# Substitutions in an antibody Fv against a DUF1858 protein

The target was a DUF1858 domain-containing protein from Trichlorobacter.

Target sequence: MTITLTADTSVLELVEHHPETEAVFERYTKRLGICICCECLFCSLKDVAARYELDLDELMARLNSAIESDLKESPCA

Starting Fv: VH: QVQLVQSGAEVKKPGASVKVSCKASGYTSTNIVVSWVRQAPGQGLEWMGVIRLDGSTDYAQKLQGRVTMTTDTSTSTAYMELRSLRSDDTAVYYCARIRNSGLDVWGQGTTVTVSS VL: DIQMTQSPSSLSASVGDRVTITCRASEDISDELSWYQQKPGKAPKLLIYAATSLKTGVPSRFSGSGSGTDFTLTISSLQPEDFATYYCQQDYDLSTFGQGTKLEIK

A model of the two together, with the target as the first chain:
């Protein structure tokens, strides 16, 4: 399991390896009225940001935060 | 490089309506997510509502039933209409863009004065 | 509605001081909090998003911390241009602003 993501990481790759990131994308749906997983599942994060005119740095920061928080709060084996 | 330019000041009587416009420039897209925020003289910021990329809206509970937010994608312009105006609606009305979270670009503000 | 309570309501400080402003949410809002600076007659300016992330172009003397219900904005060494009113905003469920903190020169 890797916690390093890049601008070239795809939405699909993220949600498969880090299911907790789905909650981040759901927040974007609620806040902005976009469905990233519906419309851009195979997009890189760079492409998501370009398509919806998002701040890529903020998107990546929120995704990294979700991954880091789940690792701390998920003690199971 | 992104700018939001709002319509000019308005003076209204109680019971009237006001419609403030907010034109976006510097985008490659014709639509944006816009929140509206107002500030009464000497007071803090009050969130009014949001209109999203899919046209869906949410409004502050206090304003539900009196406010309508719309967009015109052909002109990259958002609108906020507040009906049944009262004197305590006197405020500066701001439009602001949401890019991810946080209101990162703000219009210059539109002063609306409601007096008899 | 989620209420946001800022503390203090006003604060006097000198250039060079370390200043701390707090914001408390009435329920858990995760990290969905932003900080704004507003000078008289001007629109607010975003400083911090996602509780801790500094907006590009904002001086590094500004920092944000906290998650859940308790959040803090810190100015590490106050500059003359930092005298303004500061607001927090949650956007976890609808949105609400704190009542503001006026930072004045001592």
């Amino acid at each position: 399991m890797t916690i390093t993501l890049t601008a070239d990481t795809s939405v699909l790759e993220l949600v498969e390896h880090h299911p907790e990131t789905e909650a981040v994308f759901e927040r974007y749906t609620k806040r902005l009225g976009i469905c990233i997983c519906c419309e851009c599942l195979f997009c890189s994060l760079k492409d998501v940001a370009a398509r919806y005119e998002l701040d890529l740095d903020e998107l990546m920061a929120r995704l990294n935060s979700a991954i880091e928080s789940d690792l701390k709060e998920s003690p199971c084996a | 490089q992104v700018q939001l330019v709002q319509s000019g000041a308005e003076v209204k009587k109680p019971g009237a309506s006001v419609k403030v416009s907010c034109k976006a420039s510097g985008y490659t897209s014709t639509n944006i997510v816009v929140s509206w925020v107002r500030q009464a003289p000497g007071q803090g910021l009050e969130w009014m509502g949001v209109i999203r990329l899919d046209g869906s809206t949410d409004y502050a509970q206090k304003l539900q039933g009196r406010v309508t937010m719309t967009t015109d994608t052909s002109t990259s312009t958002a609108y906020m209409e507040l009906r049944s105006l009262r004197s305590d609606d006197t405020a500066v009305y701001y439009c602001a863009r949401i890019r991810n979270s946080g209101l990162d670009v703000w219009g210059q503000g539109t002063t609306v004065t409601v007096s008899s | 509605d989620i209420q946001m309570t800022q503390s203090p309501s006003s604060l006097s400080a000198s250039v060079g001081d370390r200043v701390t402003i707090t914001c408390r949410a009435s329920e858990d809002i995760s990290d969905e909090l932003s900080w704004y600076q507003q000078k008289p007659g001007k629109a607010p300016k975003l400083l911090i998003y996602a509780a801790t992330s500094l907006k590009t172009g904002v001086p590094s003397r500004f920092s944000g911390s906290g998650s859940g219900t308790d959040f803090t904005l810190t100015i590490s060494s106050l500059q003359p241009e930092d005298f303004a009113t500061y607001y927090c905003q949650q956007d976890y469920d609808l949105s609400t602003f704190g009542q503001g903190t006026k930072l004045e020169i001592k």

All structures and binding effects described here, however plausible, were computed rather than measured.

## VH p.Asp54Asn + VH p.Ser101Asp

After VH p.Asp54Asn + VH p.Ser101Asp, predicted affinity was about the same, and the starting design remained the running best. (Binder residues carry VH or VL and are numbered sequentially along each chain; all others are the target's.) VH Asp101 replaced the serine's hydrogen bonds to Glu58 and Arg62 with salt bridges to Arg31 and Arg62. Losses of hydrogen bonding at VH Arg99 and VL Tyr92 may have offset this charge pairing. VH Asn54 lay against Gly33, as the aspartate had.

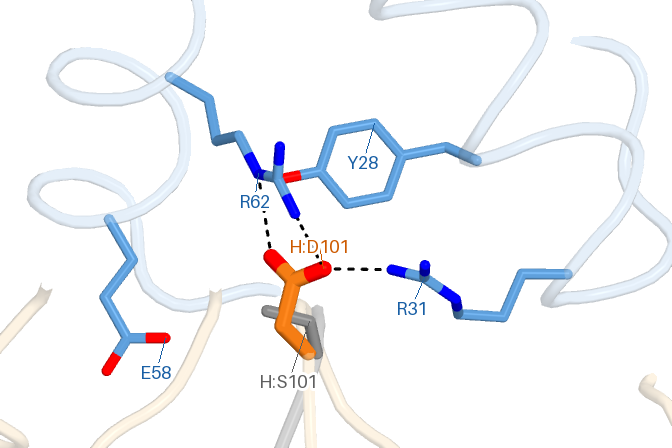
VH p.Ser101Asp with Tyr28, Arg31, Glu58 and Arg62, showing the old side chain in gray, the new in orange and target residues in blue. Only one of the repeated predictions is pictured each time, with dashes for its possible hydrogen bonds; only those that persist from model to model count as bonds in the text.

## VH p.Asp54Asn + VL p.Tyr49Phe

In the VH p.Asp54Asn + VL p.Tyr49Phe variant, the modelled interaction was essentially preserved, and neither substitution was kept. VH Asn54 still met Gly33, and the framework residue VL Phe49 still rested on Glu58. Neither the aspartate's charge nor the tyrosine's hydroxyl appeared necessary.

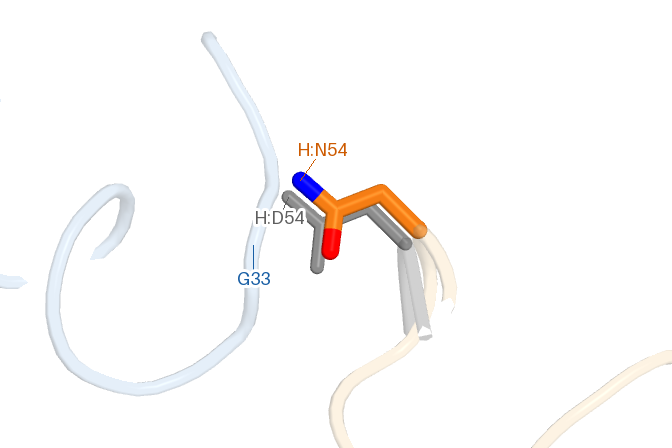
VH p.Asp54Asn beside Gly33.

## VH p.Val33Phe + VH p.Arg99Val

Once VH p.Val33Phe + VH p.Arg99Val was introduced, the predicted interaction weakened. VH Phe33 contacted Leu32, as valine had. In CDR-H3, VH Val99 stayed against Leu54 and Asp55 but lacked the arginine's hydrogen bonds to the Glu53 and Leu54 backbone. That loss was a plausible cause, although the larger ring could have contributed.

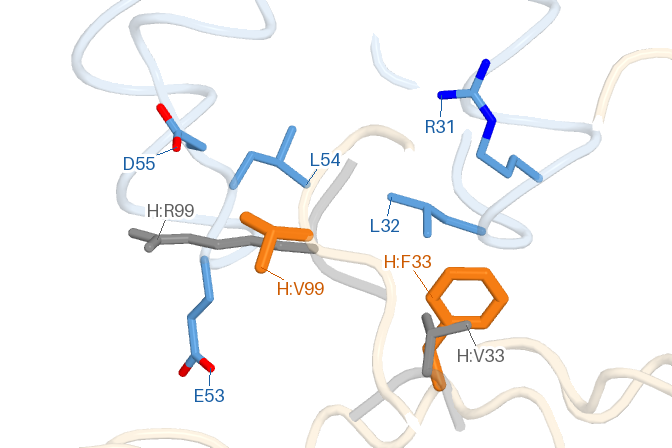
VH p.Arg99Val and VH p.Val33Phe with Arg31, Leu32, Glu53, Leu54 and Asp55.

## VH p.Leu53Arg + VH p.Ser101Gly

In the computational screen, VH p.Leu53Arg + VH p.Ser101Gly was predicted to weaken binding. VH Arg53 retained the leucine's contacts with Leu32 and Ile34 and also reached Arg51 and Tyr52. VH Gly101, however, only grazed Arg31 and no longer bonded to Glu58 or Arg62, which probably outweighed those additions.

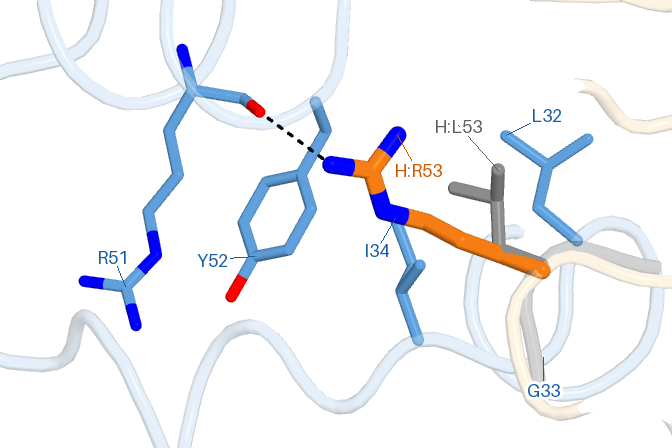
VH p.Leu53Arg with Leu32, Gly33, Ile34, Arg51 and Tyr52.

## VH p.Arg99Ser + VH p.Ser101Asp

After VH p.Arg99Ser + VH p.Ser101Asp, computed affinity was lower. VH Asp101 formed salt bridges with Arg27 and Arg62, but the short VH Ser99 merely brushed the loop whose backbone the arginine had held. Since VH Asp101 had been tolerated earlier, the loss of VH Arg99 was the likelier cause.

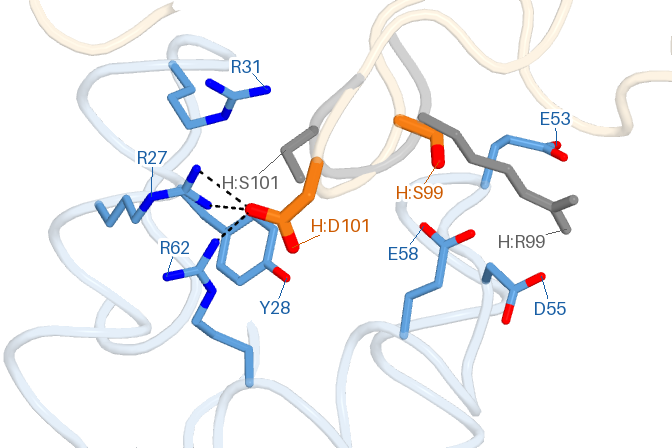
VH p.Ser101Asp and VH p.Arg99Ser with Arg27, Arg31, Glu53, Asp55, Glu58 and Arg62.

## VH p.Arg52Phe + VH p.Asn100Leu

In the VH p.Arg52Phe + VH p.Asn100Leu variant, the predicted interaction was greatly weakened, and the complex could not be modelled reliably. VH Arg52, in CDR-H2, had hydrogen-bonded to the Lys30 and Arg31 backbone, and VH Asn100 to Tyr28 and the Asp55 backbone. Neither hydrophobic side chain could supply such bonds, but their separate effects were unresolved.

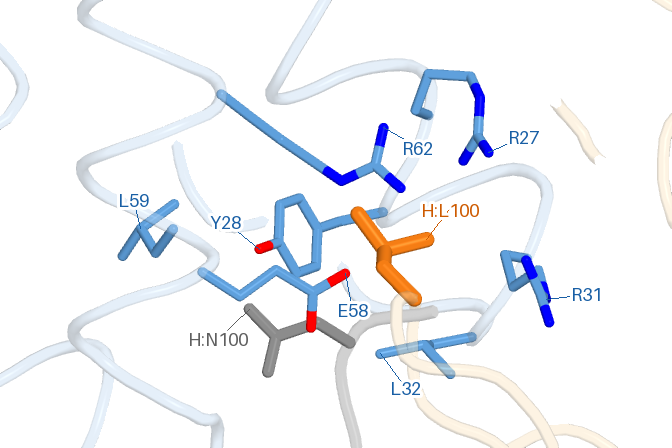
VH p.Asn100Leu with Arg27, Tyr28, Arg31, Leu32, Glu58 and Arg62.

## VH p.Arg52Asn + VL p.Asp91Thr

Once VH p.Arg52Asn + VL p.Asp91Thr was introduced, the computed interaction weakened sharply, with no dependable binding geometry. Asparagine was perhaps too short to lie along Arg31, Leu32 and Gly33 as VH Arg52 had. Threonine also lacked the charge with which VL Asp91, in CDR-L3, had paired with Arg31.

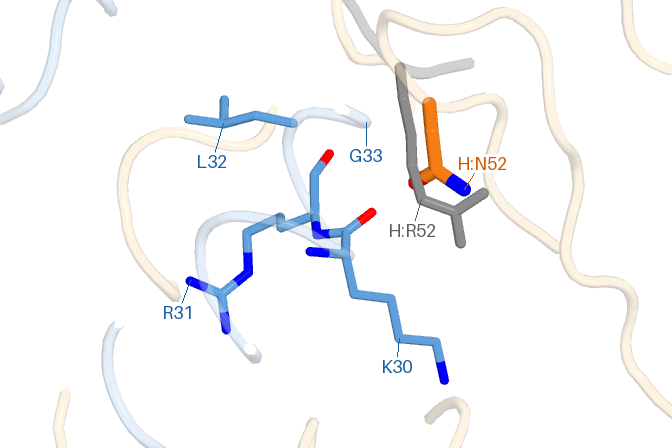
VH p.Arg52Asn with Lys30, Arg31, Leu32 and Gly33.

## VH p.Asn100Gly + VH p.Ser101Thr

VH p.Asn100Gly + VH p.Ser101Thr was predicted to leave binding roughly unchanged and was not carried forward. VH Gly100 gave up the contacts with Tyr28, Asp55 and Glu58 but bonded to Arg31 through its backbone. VH Thr101 kept a hydroxyl and hydrogen-bonded to Arg31, Glu58 and Arg62, possibly compensating.

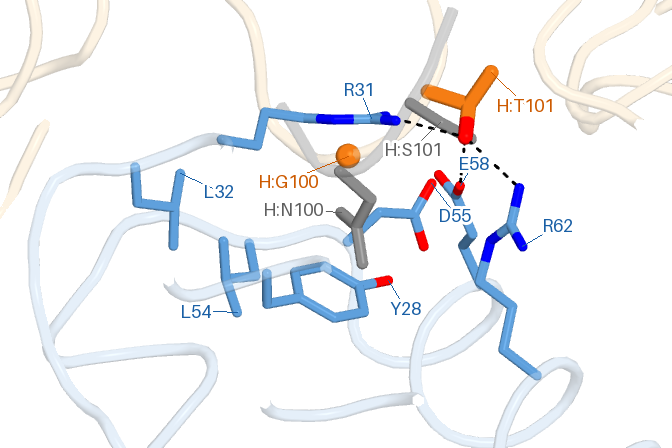
VH p.Asn100Gly and VH p.Ser101Thr with Tyr28, Arg31, Asp55, Glu58 and Arg62.

## VH p.Ser29Glu + VL p.Tyr92Gly

After VH p.Ser29Glu + VL p.Tyr92Gly, predicted affinity was lower. VH Glu29, in CDR-H1, lost the serine's backbone hydrogen bond to Glu53 and scarcely met that residue, perhaps through charge repulsion. The backbone bonds from VL positions 91 and 92 to Arg27 also disappeared, so either substitution could have been responsible.

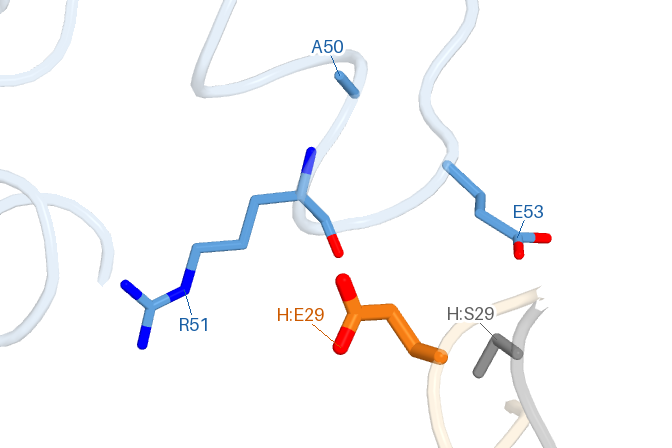
VH p.Ser29Glu with Ala50, Arg51 and Glu53.

## VH p.Arg52Met + VH p.Asn100Tyr

In the VH p.Arg52Met + VH p.Asn100Tyr variant, the modelled interaction was largely preserved, leaving the running best unchanged. VH Met52 lost the arginine's hydrogen bonds but still lay along Arg31, Leu32 and Gly33, suggesting that a long, flexible side chain mattered here. VH Tyr100 exchanged the asparagine's polar contacts for broad packing against Arg27, Tyr28, Arg31, Glu58 and Arg62, with a backbone bond to Arg31. Gain and loss may have cancelled.

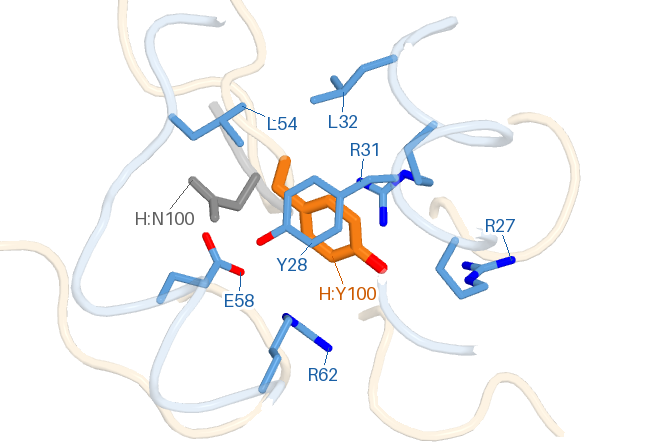
VH p.Asn100Tyr with Arg27, Tyr28, Arg31, Glu58 and Arg62.

## VH p.Ser101Asn + VL p.Asp91Ala

Once VH p.Ser101Asn + VL p.Asp91Ala was introduced, the predicted interaction weakened. VH Asn101 bonded to Arg31 instead of Glu58 and Arg62, and VH Asn100 lost Tyr28. VL Ala91 made backbone bonds to Arg27 and Arg31 but could form no salt bridge, probably leaving this basic patch less well matched.

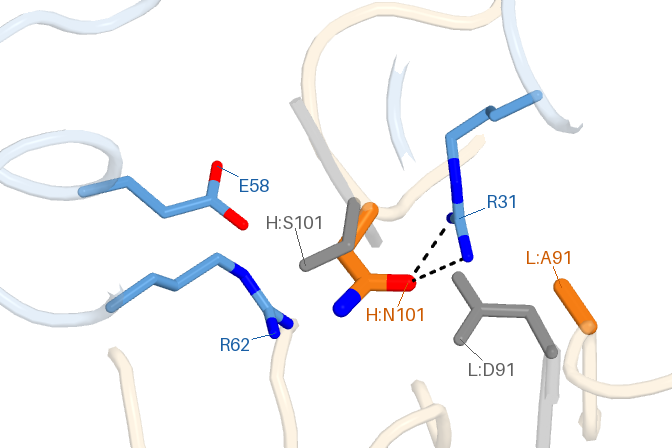
VH p.Ser101Asn and VL p.Asp91Ala with Arg31, Glu58 and Arg62.

## VH p.Leu53Ala + VH p.Asn100Tyr

In the screen, VH p.Leu53Ala + VH p.Asn100Tyr was predicted to strengthen binding, and this variant became the running best. VH Tyr100 again spread across the helical residues Arg27, Tyr28, Arg31, Glu58 and Arg62, this time with VH Arg52 intact. VH Ala53 gave up Ile34 but kept the main-chain hydrogen bond to Leu32, while VH Asp54 gained one to Gly33. Both aromatic packing and better backbone pairing may have helped.

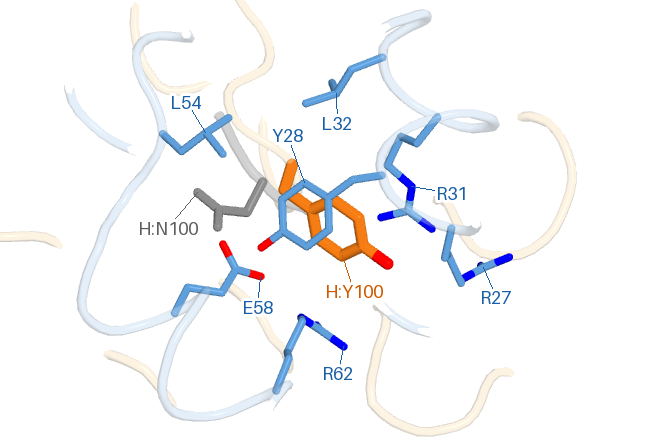
VH p.Asn100Tyr with Arg27, Tyr28, Arg31, Leu32, Glu58 and Arg62.

## VH p.Ile98Val + VL p.Glu32Tyr

After VH p.Ile98Val + VL p.Glu32Tyr, predicted affinity was higher, and both substitutions joined the running best. The smaller VH Val98 still contacted Leu32. In CDR-L1, VL Tyr32 traded the glutamate's salt bridges with Arg27 and Arg31 for packing on Arg27, while VL Asp91 gained a salt bridge and a backbone bond to Arg27. A ring beside that arginine, with a neighbour supplying the charge, may have been the better arrangement.

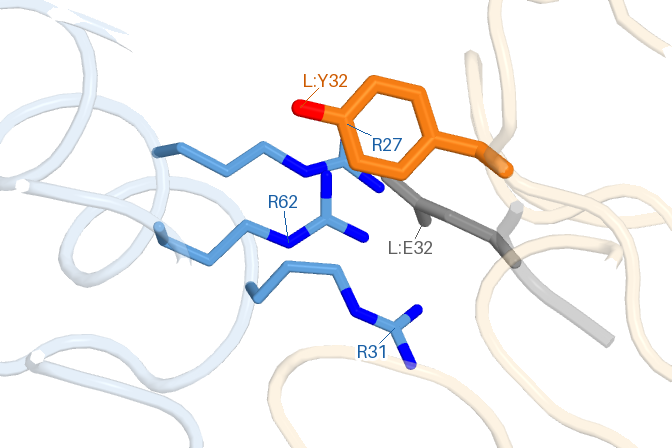
VL p.Glu32Tyr with Arg27, Arg31 and Arg62.

## VH p.Arg52Ile + VH p.Ser101Arg

In the VH p.Arg52Ile + VH p.Ser101Arg variant, the computed interaction was severely weakened, and no credible placement on the target emerged. Branched isoleucine lacked the reach of arginine or methionine and could not replace the hydrogen bond to the Lys30 backbone. VH Arg101 may also have brought bulk and positive charge too near Arg62, formerly the serine's partner.

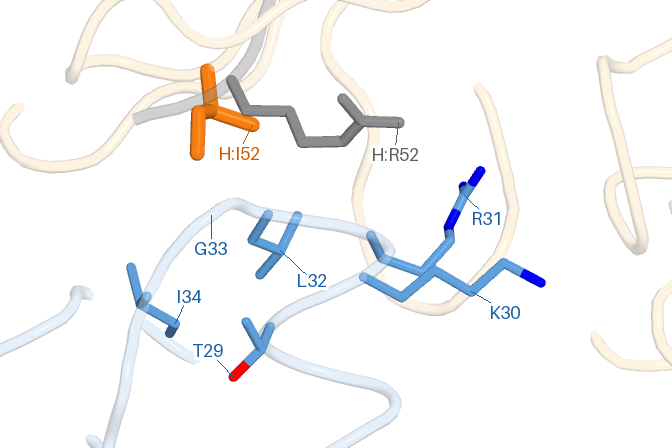
VH p.Arg52Ile, laid onto the earlier design's pose, with Lys30, Arg31, Leu32 and Gly33.

## VH p.Tyr27His + VH p.Tyr100Gln

Once VH p.Tyr27His + VH p.Tyr100Gln was introduced, the modelled interaction weakened. VH His27 hardly reached Glu53, against which the tyrosine had rested. VH Gln100 made asparagine-like hydrogen bonds to Tyr28 and the Asp55 backbone but lost the packing on Arg27 and Arg62, and VL Asp91 lost its salt bridge to Arg27. The new polar contacts apparently did not make up for these losses.

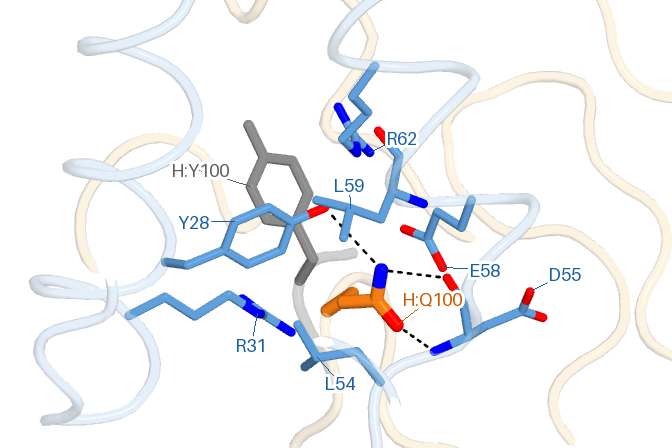
VH p.Tyr100Gln with Tyr28, Arg31, Leu54, Asp55, Glu58 and Arg62.

## VH p.Val98Trp + VH p.Ser101Tyr

VH p.Val98Trp + VH p.Ser101Tyr was predicted to weaken binding substantially. VH Trp98 met Arg31 rather than Leu32. VH Tyr101 lay against Glu58 and Arg62 but hydrogen-bonded only to the latter, and the neighbouring VH Tyr100 lost Glu58. The added rings probably crowded CDR-H3.

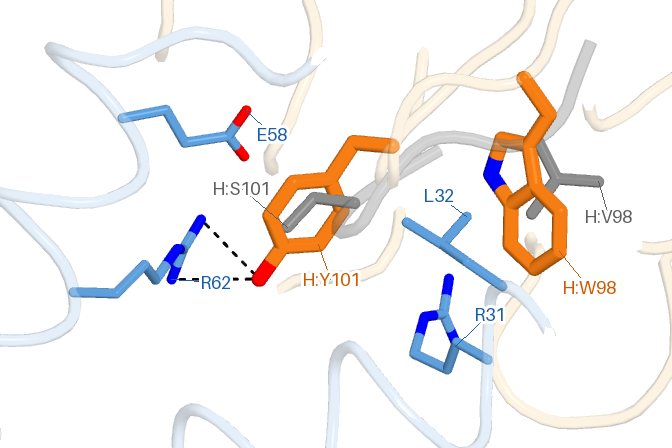
VH p.Ser101Tyr and VH p.Val98Trp with Arg31, Leu32, Glu58 and Arg62.

## VH p.Val33Ala + VL p.Tyr49Val

After VH p.Val33Ala + VL p.Tyr49Val, predicted affinity was higher, and the variant became the running best. VH Ala33 still contacted Leu32, while VL Val49 lost what had become a marginal contact with Glu58. These local changes did not explain the gain. Reduced bulk may have let CDR-H3 settle differently: VH Val98 now reached Arg31, and VH Tyr100 reached Val24 and bonded to Arg27 through its backbone, although VH Ser101 lost its bond to Glu58.

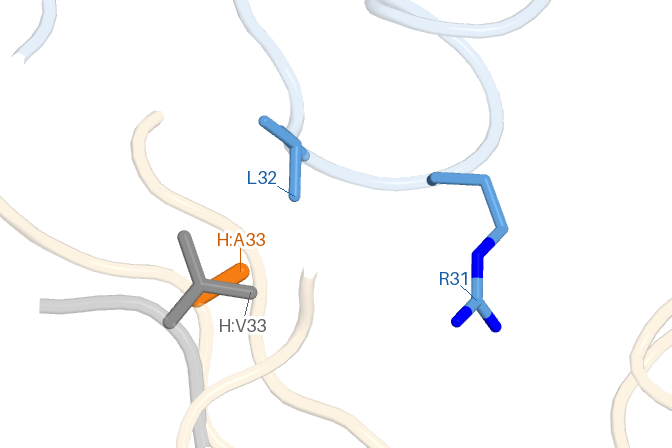
VH p.Val33Ala with Arg31 and Leu32.

## What the predictions favored

The best design overall carried VH p.Val33Ala + VH p.Leu53Ala + VH p.Ile98Val + VH p.Asn100Tyr + VL p.Glu32Tyr + VL p.Tyr49Val. Its interface was modelled with confidence, and its predicted binding was far stronger than that of the starting Fv.

Final Fv: VH: QVQLVQSGAEVKKPGASVKVSCKASGYTSTNIAVSWVRQAPGQGLEWMGVIRADGSTDYAQKLQGRVTMTTDTSTSTAYMELRSLRSDDTAVYYCARVRYSGLDVWGQGTTVTVSS VL: DIQMTQSPSSLSASVGDRVTITCRASEDISDYLSWYQQKPGKAPKLLIVAATSLKTGVPSRFSGSGSGTDFTLTISSLQPEDFATYYCQQDYDLSTFGQGTKLEIK

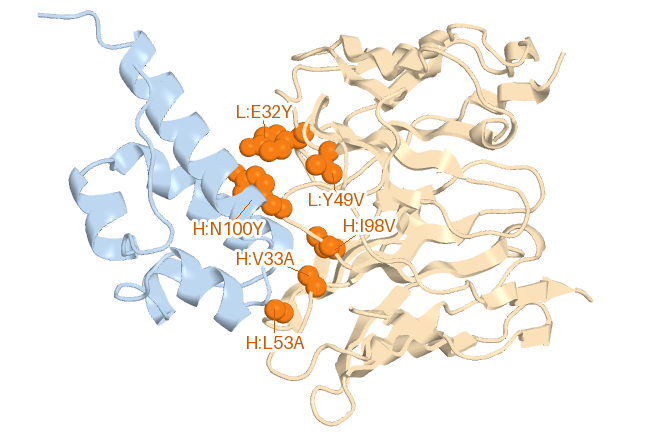
The final complex, with the target in pale blue, the binder in pale orange and side chains differing from the start as orange spheres.

Because substitutions were made in pairs, the preferences of single positions remained inferences. On the helical face bearing Arg27, Arg31 and Arg62, the predictions favored tyrosines at VH 100 and VL 32, supported by salt bridges from VL Asp31 and VL Asp91. VH 101 suited a small polar residue, with threonine and aspartate tolerated in place of serine.

Around Leu32, the predictions favored small side chains at VH 33, 53 and 98, with VH 53 binding through its main chain. They also favored arginines able to reach the target backbone: VH Arg52 at Lys30, where methionine was the only tolerated replacement tried, and VH Arg99 at Glu53, beside the ring of VH Tyr27.

The changes to avoid, judging by the variants predicted to bind less well, were shorter, branched or aromatic residues at VH 52, shortening VH Arg99, removing the charge of VL Asp91, and adding bulk at VH 33, 98 or 101.